The binder, an antibody Fv, covered a patch of loops and an adjoining helix on a glutaredoxin from Bacteroidota. The helix offered tyrosine, isoleucine and leucine side chains, while the loops mixed a phenylalanine with histidines and small polar residues. All structures and outcomes described here were computed rather than measured.

Target sequence: MKKLELYTTFACPHCKTMKRTISEVLPEFEGQFQFSEISASSPIGYIKSLKNNIHSAPTLLIDGRVMARTALSKTELINLLKSEL

Starting binder: VH: EVQLVESGGGLVQPGGSLRLSCATSGYSFDYTVIHWVRQAPGKGLEWVASIKPFFSSTNYNQRFKGRFTISLDKSKRTAYLQMNSLRAEDTAVYYCASGFFSAIDYWGQGTLVTVSS VL: DIQMTQSPSSLSASVGDRVTITCRASQSIYSGGLNFLHWYQQKPGKAPKVLISYASSLASGVPSRFSGSGSGTDFTLTISSLQPEDFATYYCQHSKGGTYTFGQGTKVEIK

Predicted structure:
Amino acid sequence: MKKLELYTTFACPHCKTMKRTISEVLPEFEGQFQFSEISASSPIGYIKSLKNNIHSAPTLLIDGRVMARTALSKTELINLLKSEL
Amino acid sequence: EVQLVESGGGLVQPGGSLRLSCATSGYSFDYTVIHWVRQAPGKGLEWVASIKPFFSSTNYNQRFKGRFTISLDKSKRTAYLQMNSLRAEDTAVYYCASGFFSAIDYWGQGTLVTVSS
Amino acid sequence: DIQMTQSPSSLSASVGDRVTITCRASQSIYSGGLNFLHWYQQKPGKAPKVLISYASSLASGVPSRFSGSGSGTDFTLTISSLQPEDFATYYCQHSKGGTYTFGQGTKVEIK
Repeated sequence: MKKLELYTTFACPHCKTMKRTISEVLPEFEGQFQFSEISASSPIGYIKSLKNNIHSAPTLLIDGRVMARTALSKTELINLLKSEL
Repeated sequence: EVQLVESGGGLVQPGGSLRLSCATSGYSFDYTVIHWVRQAPGKGLEWVASIKPFFSSTNYNQRFKGRFTISLDKSKRTAYLQMNSLRAEDTAVYYCASGFFSAIDYWGQGTLVTVSS
Repeated sequence: DIQMTQSPSSLSASVGDRVTITCRASQSIYSGGLNFLHWYQQKPGKAPKVLISYASSLASGVPSRFSGSGSGTDFTLTISSLQPEDFATYYCQHSKGGTYTFGQGTKVEIK
């Protein structure tokens, strides 16, 4: 099972859009990705963002590798997740 | 809603001192970078200094090191710019600005500092 | 210190024109897979606002006619079809190494 991590910040409309897209797509990949949101506007998330060189939100990681630094469309996310299987 | 409100600008004599304040509200103050950026009349933007509240760490434009000091009062969620030994060329609008990363996402409306005899 | 040079210093254009503004850094501002280059718009009497972060990422609420490109030392802001509200001054800015240096600005004026 691969880790799917989304780094977000406070007051981030693109982050809201990306979270909605993930919620719509992820059921098609059930059991293959474990999703978590990491807020860079929180103590632990801020430290993690520094360690992982997160410089924008939303930023999507798969197993610690940066896969996107912007919100993705539904089609883009599906293609990305398929390419990681 | 994110708000940055500058205050403390005004008329000051050459050689004088002035402290600017930047009151912040509506966001997670600690996990940001707060900047002072100035703009002389008819001129471009010039970065003055930055502070990261979480670490209380500062960076300065070398042009102002020794004369200008950025600081915080975390309990008031307020940043300051102490300006000493002011010169006519320091006349500018001073903006308080902030971002979660290195882009500057939020800007106040600025406070005017005039250094004149 | 990394110097930022914009070109042109000013330009005149008509509504509907394609506008390009360039920004050159005196040394590379690419690091860790990112270009530490941001673009800002400022209208007279107003504070700047961010248009593009990290060379090409459009800020929230910014129209899609704005785009950014380039890498390393050479960067371009493009407005594909200039609108009346786009007459303003545009600044590039690097943020590499914890310092923040602006270009001198490019004033876009109505022809």

Binder residues carry HC (heavy chain) or LC (light chain), target residues carry no chain label, and numbering is sequential along each chain. At the start, HC Y31, HC F54 and HC F55 lay along the helix, HC Y27 and HC F100 met F10, and HC F101 and the light chain gathered around H55. Each candidate was built on the incumbent, the best design so far, and compared with it.

## Candidate 1: LC F36L

Introducing LC F36L into the binder left its predicted affinity about the same. The CDR-L1 phenylalanine had rested against target H55, whereas leucine found no lasting contact. LC Y54 also stopped packing against H55, but LC L58 gained a backbone hydrogen bond to H14, which may have offset the losses. The starting design remained the incumbent.

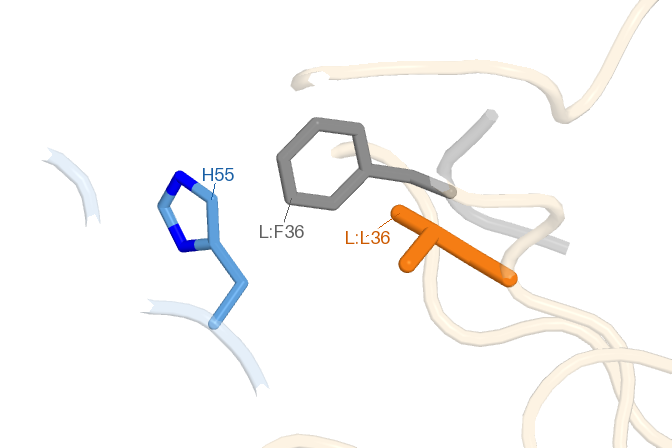
LC F36L beside target H55, with the old side chain gray, the new one orange and the target's residues blue. These views use one predicted model apiece and draw its polar contacts as dashes; the text follows the consensus of the predictions, so the two can differ.

## Candidate 2: HC F54V

Note on HC F54V: predicted binding fell sharply. In CDR-H2, the phenylalanine had covered Y46 and I47 on the target helix. Valine, short and branched, probably could not reach across that hydrophobic surface. The candidate could not be placed reliably on the target and was dropped.

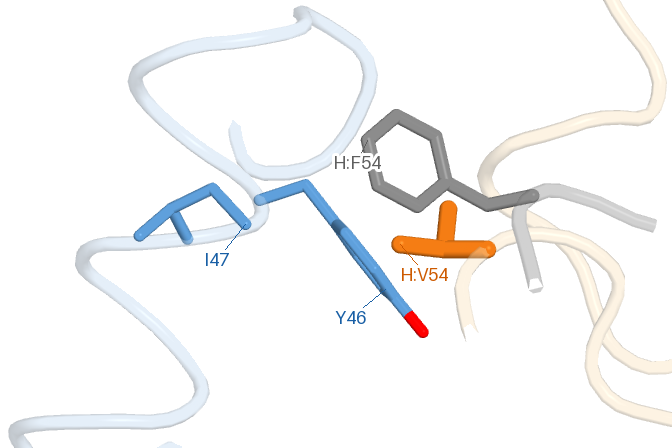
HC F54V with target Y46 and I47.

## Candidate 3: HC F55G, HC A103S

In the computational screen, HC F55G with HC A103S was predicted to weaken binding greatly. HC F55 had leaned on Y46 and L50, while HC A103 in CDR-H3 had no regular partner. Glycine removed the ring and added backbone flexibility, a plausible but unisolated reason why no dependable complex emerged. Neither mutation was kept.

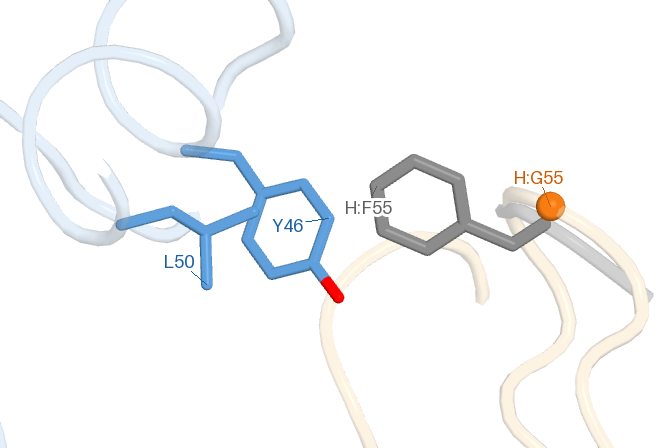
HC F55G overlaid on the incumbent's pose, with target Y46 and L50.

## Candidate 4: HC F55W, HC F101Y, LC S60G

Introducing HC F55W, HC F101Y and LC S60G greatly decreased predicted affinity. HC F101 had nestled among T9, I54, H55, S56 and A57, HC F55 had met Y46 and L50, and LC S60 had only grazed P13 and H14. The added hydroxyl or the bulkier tryptophan may have fitted poorly, but the new placement was too uncertain to tell. The incumbent stood.

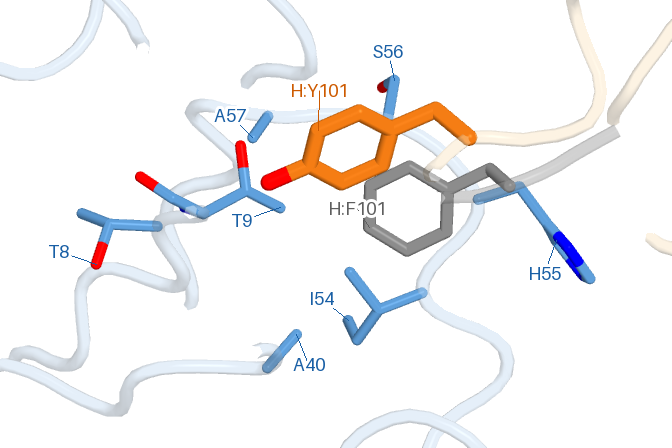
HC F101Y overlaid on the incumbent's pose, with target residues including T9, I54, H55, S56 and A57.

## Candidate 5: HC S28H, HC Y31R, LC G33L

With HC S28H, HC Y31R and LC G33L, modelled binding went far down. HC Y31 had spanned S41, S42, P43 and Y46, whereas HC S28 merely brushed S41 and LC G33 made no stable contact. Exchanging that broad ring for a flexible, charged arginine was the likeliest cause, although no trustworthy structure was obtained. All three were discarded.

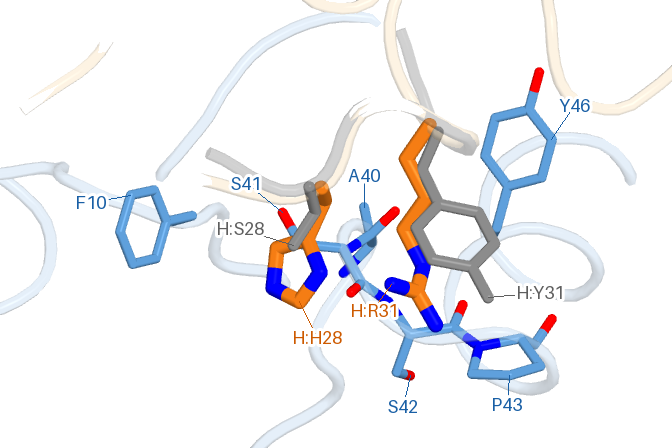
HC Y31R and HC S28H overlaid on the incumbent's pose, near target F10, S41, S42, P43 and Y46.

## Candidate 6: HC Y27F

HC Y27F was predicted to weaken binding severely. The CDR-H1 tyrosine had packed against F10, and removing just its hydroxyl left the binder without a well-defined position. No hydrogen bond to the target had been seen for that group, so the contacts did not explain the result. Tyrosine stayed.

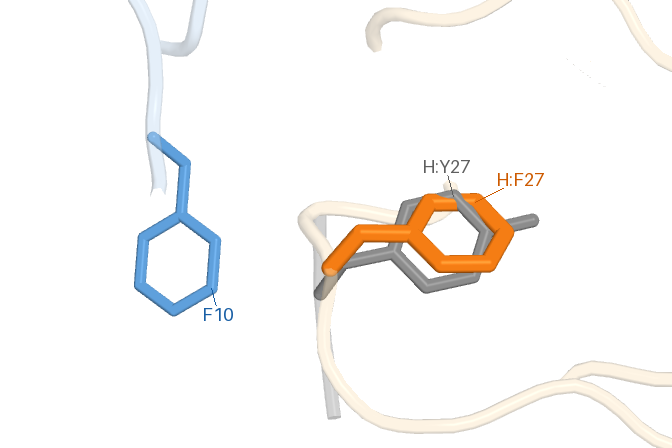
HC Y27F with target F10.

## Candidate 7: HC Y31H, HC F100R, LC S57Y

Introducing HC Y31H, HC F100R and LC S57Y lowered computed affinity steeply. HC Y31 had covered the start of the helix, HC F100 had lain against T9 and F10, and LC S57 had skimmed T70. More polar replacements for two packing rings may have undone the fit, though the larger LC side chain could also have contributed. The candidate gave no credible complex and was set aside.

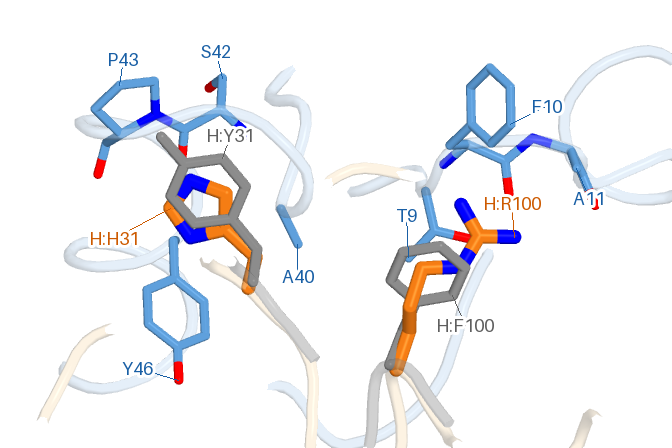
HC Y31H and HC F100R overlaid on the incumbent's pose, near target T9, F10, S42, P43 and Y46.

## Candidate 8: HC S28Y, LC G32H

Note on HC S28Y with LC G32H: predicted binding went up. Where serine had only brushed S41, HC Y28 packed against both F10 and S41. Where glycine had hardly reached R69, LC H32 lay against N53 and H55 and made a backbone hydrogen bond to R69. Elsewhere, LC L58 gained a backbone hydrogen bond to H14, and LC Y54 lost its packing on H55.

Both new rings appeared to fill unused space, so neither could take sole credit. This candidate became the incumbent.

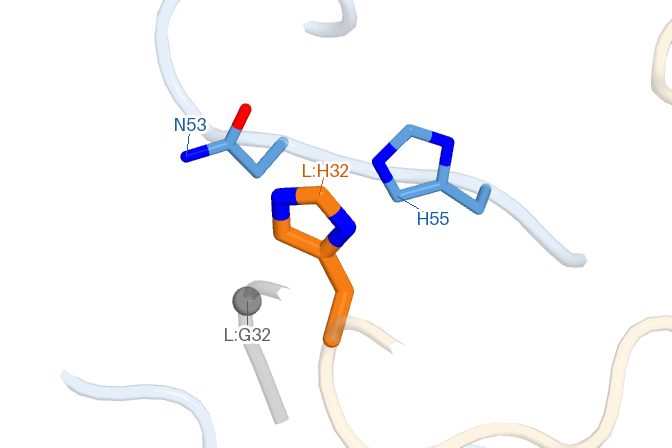
LC G32H with target N53 and H55.

## Candidate 9: HC F100R, HC F101H

The screen predicted much weaker binding for HC F100R with HC F101H. These CDR-H3 neighbours had shared T9, the first also touching F10 and S41 and the second the stretch from I54 to A57. Charged or polar groups cost more to bury than phenyl rings, which may be why no convincing arrangement was found. Both phenylalanines stayed.

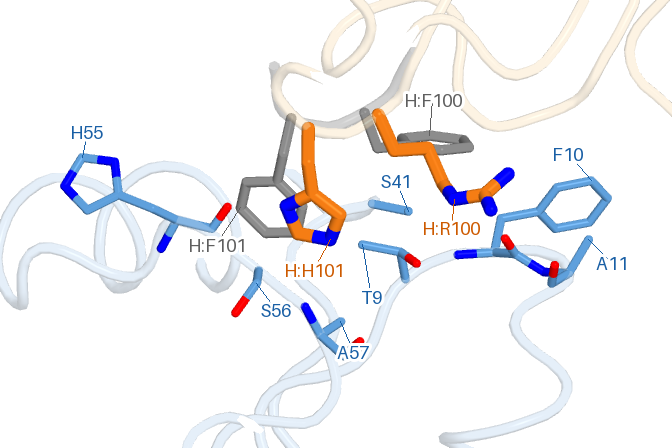
HC F101H and HC F100R overlaid on the incumbent's pose, near target T9, F10, S41, H55, S56 and A57.

## Candidate 10: HC Y28W, HC F101L

Introducing HC Y28W and HC F101L cut predicted affinity heavily, and the pair was dropped. Tryptophan enlarged the ring that had met F10 and S41, while leucine replaced the one between T9 and the H55 loop. The binding geometry became uncertain. If leucine was responsible, hydrophobicity alone could not stand in for a flat ring.

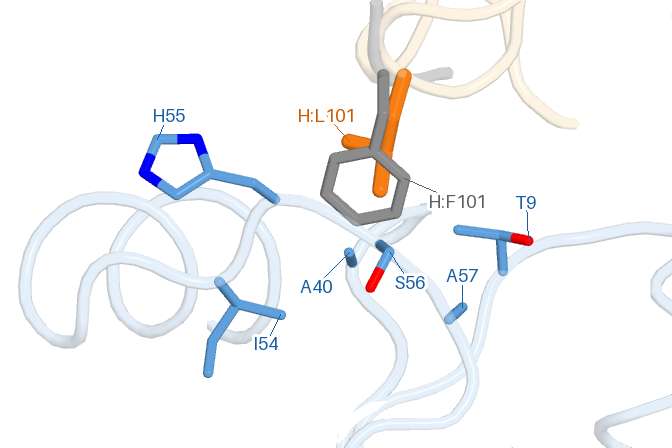
HC F101L overlaid on the incumbent's pose, with target T9, A40, I54, H55, S56 and A57.

## Candidate 11: HC F55L, HC F100N

With HC F55L and HC F100N, expected binding dropped a long way. One mutation took a ring away from Y46 and L50, and the other offered a small amide to T9, F10 and S41. Lost nonpolar coverage at either site could account for the lack of a reliable complex. The incumbent held.

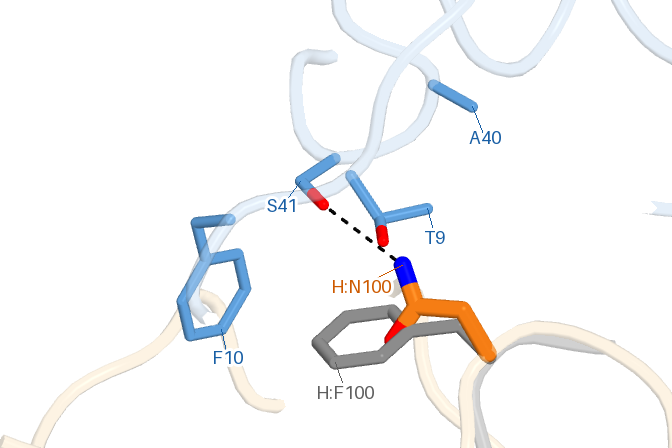
HC F100N with target T9, F10, A40 and S41.

## Candidate 12: LC F36L

Tried on the newer incumbent, LC F36L was predicted to strengthen binding. Leucine again gave up the contact with H55, and LC H32 lost its packing against N53, so the contacts did not explain the gain. Perhaps a smaller side chain eased crowding now that LC H32 also sat by H55. A mutation that had been neutral in one background helped in another, and it was carried forward.

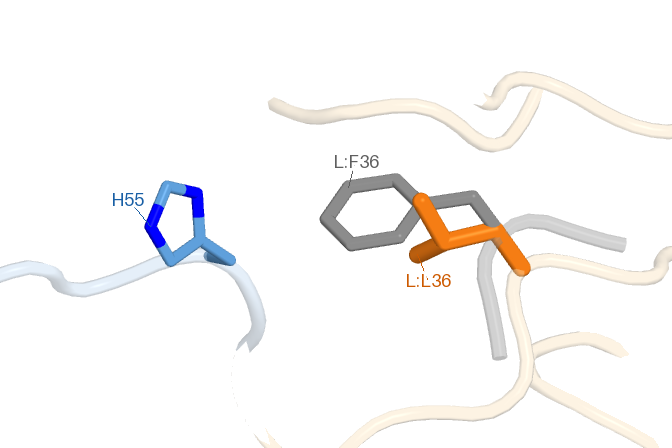
LC F36L with target H55.

## Candidate 13: HC F54H

Introducing HC F54H greatly reduced modelled affinity. Histidine kept a ring at the position that had faced Y46 and I47, yet the binder could no longer be positioned with confidence. Together with the valine result, this suggested that the helix needed a partner both large and nonpolar. Phenylalanine was retained.

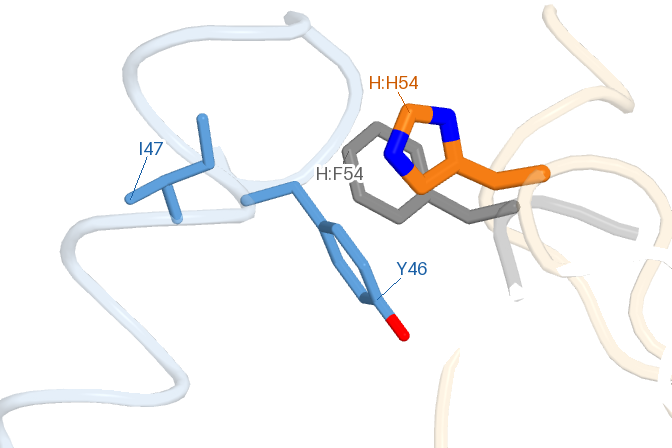
HC F54H with target Y46 and I47.

## Candidate 14: LC S31E

Note on LC S31E: computed binding went up. Neither serine nor glutamate touched the target consistently, so direct contacts offered no explanation. Longer-range attraction was one possibility, since CDR-L1 lay near the positively charged R69. The mutation joined the incumbent.

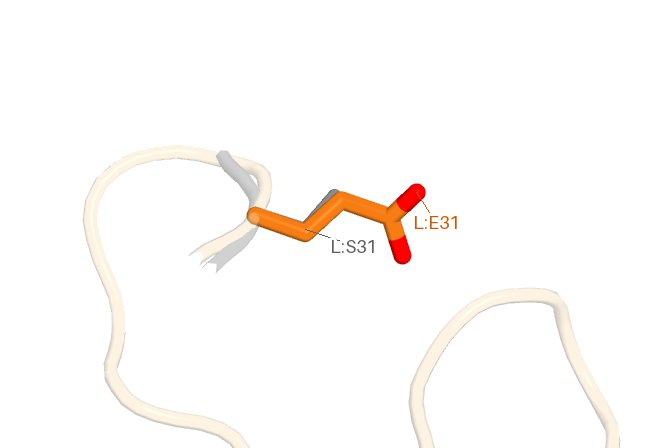
LC S31E, with no target residue close enough to be drawn.

## Candidate 15: HC G26N, HC S56G, HC S57E

In the screen, HC G26N, HC S56G and HC S57E together were predicted to strengthen binding. None of these CDR-H1 and CDR-H2 positions held a target contact before or after, but LC H32 gained a hydrogen bond to H55. The effect was presumably indirect, through loop shape or charge, and could not be assigned to one mutation. All three were kept.

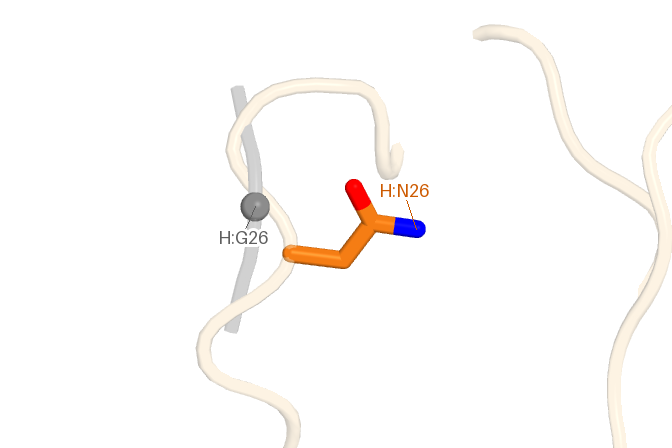
HC G26N, with no target residue near enough to show.

## Candidate 16: HC Y28E, HC F54L

Introducing HC Y28E and HC F54L decreased predicted affinity by a wide margin. Glutamate still touched F10 and S41, but leucine held only Y46 and let go of I47. LC H32 lost its hydrogen bond to H55, as did LC Y54 to that residue's backbone. New packing by HC V2 on F10, HC F100 on S41 and HC F101 on A40 apparently could not compensate, and the incumbent remained.

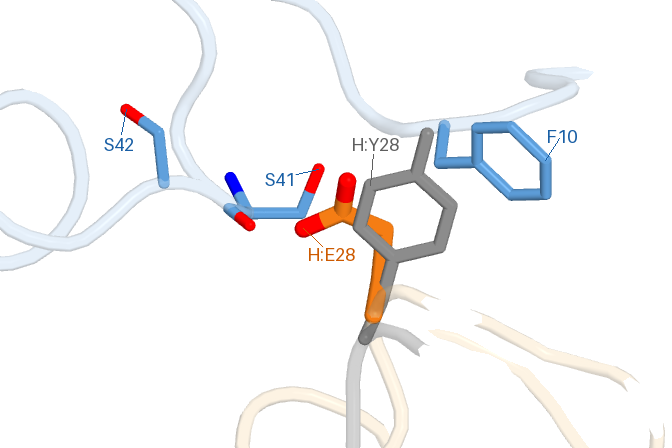
HC Y28E with target F10, S41 and S42.

## Candidate 17: HC F54K, HC F101I

With HC F54K and HC F101I, predicted binding fell steeply. Lysine brought a charge to the position that had covered Y46 and I47, and isoleucine replaced the flat ring beside T9 and the H55 loop with a branched chain. Either could have spoiled the packing, and no clear binding mode emerged. Neither was adopted.

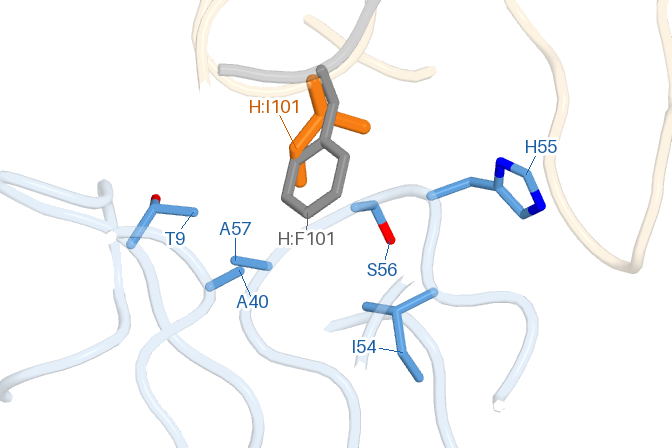
HC F101I overlaid on the incumbent's pose, with target T9, A40, I54, H55, S56 and A57.

## Candidate 18: HC Y28N

HC Y28N was predicted to weaken binding greatly. Asparagine lost the tyrosine's contacts with F10 and S41, the binder shifted, and the hydrogen bond from LC H32 to H55 disappeared. This single mutation suggested that the large ring helped hold the whole Fv in register. Tyrosine was kept.

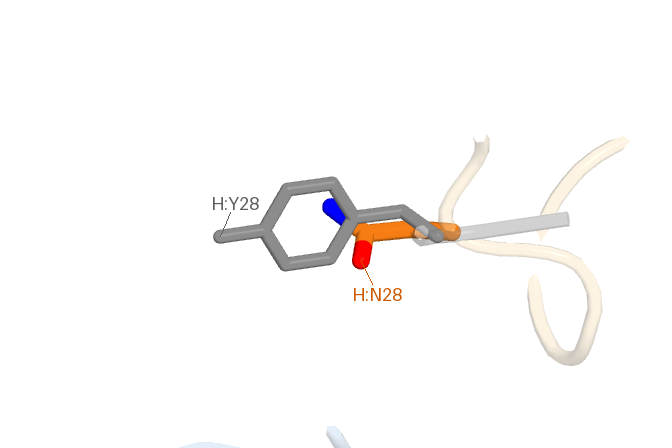
HC Y28N with the old binder overlaid on the new pose and no target residue close enough to be drawn.

## The resulting design

Candidate 15 was the best overall, with predicted binding far better than at the start. It carried HC G26N, HC S28Y, HC S56G, HC S57E, LC S31E, LC G32H and LC F36L, and its interface was modelled with confidence.

Final binder: VH: EVQLVESGGGLVQPGGSLRLSCATSNYYFDYTVIHWVRQAPGKGLEWVASIKPFFGETNYNQRFKGRFTISLDKSKRTAYLQMNSLRAEDTAVYYCASGFFSAIDYWGQGTLVTVSS VL: DIQMTQSPSSLSASVGDRVTITCRASQSIYEHGLNLLHWYQQKPGKAPKVLISYASSLASGVPSRFSGSGSGTDFTLTISSLQPEDFATYYCQHSKGGTYTFGQGTKVEIK

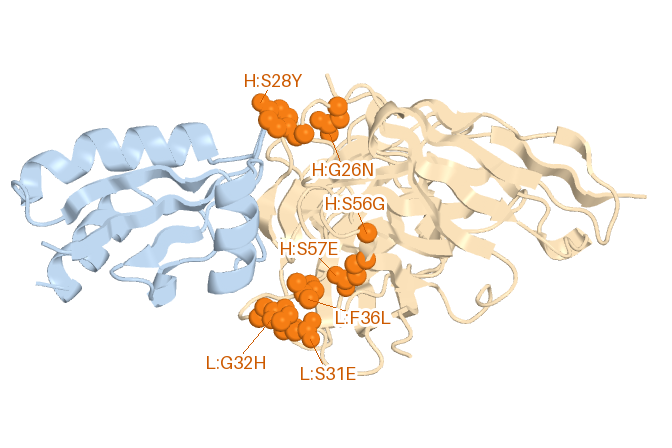
The final complex, with the target pale blue, the binder pale orange and side chains that differ from the start as orange spheres.

The predictions favored heavy-chain aromatics across this surface: HC Y28 on F10 and S41, HC Y31 at the start of the helix, HC F54 on Y46 and I47, HC F55 on L50, HC F100 on T9 and F10, and HC F101 between T9 and the H55 loop. Single mutations supported HC Y28 and HC F54, as well as HC Y27, although that residue was not among the final contacts. Evidence for the other rings came only from combined mutations.

On the light chain, they favored hydrogen-bonding rings around H55, with LC H32 bonding to that residue and LC Y54 to its backbone. LC L34 supplied nonpolar packing, and backbone hydrogen bonds joined LC H32 to R69 and LC L58 to H14.

Predicted gains came from adding rings where small residues scarcely reached the target, and from changes around the rim, including glutamate at LC 31 and, in the later background, leucine at LC 36. The thing to avoid was replacing the heavy-chain interface aromatics: every candidate that did so, even with another ring, was predicted to bind far more weakly.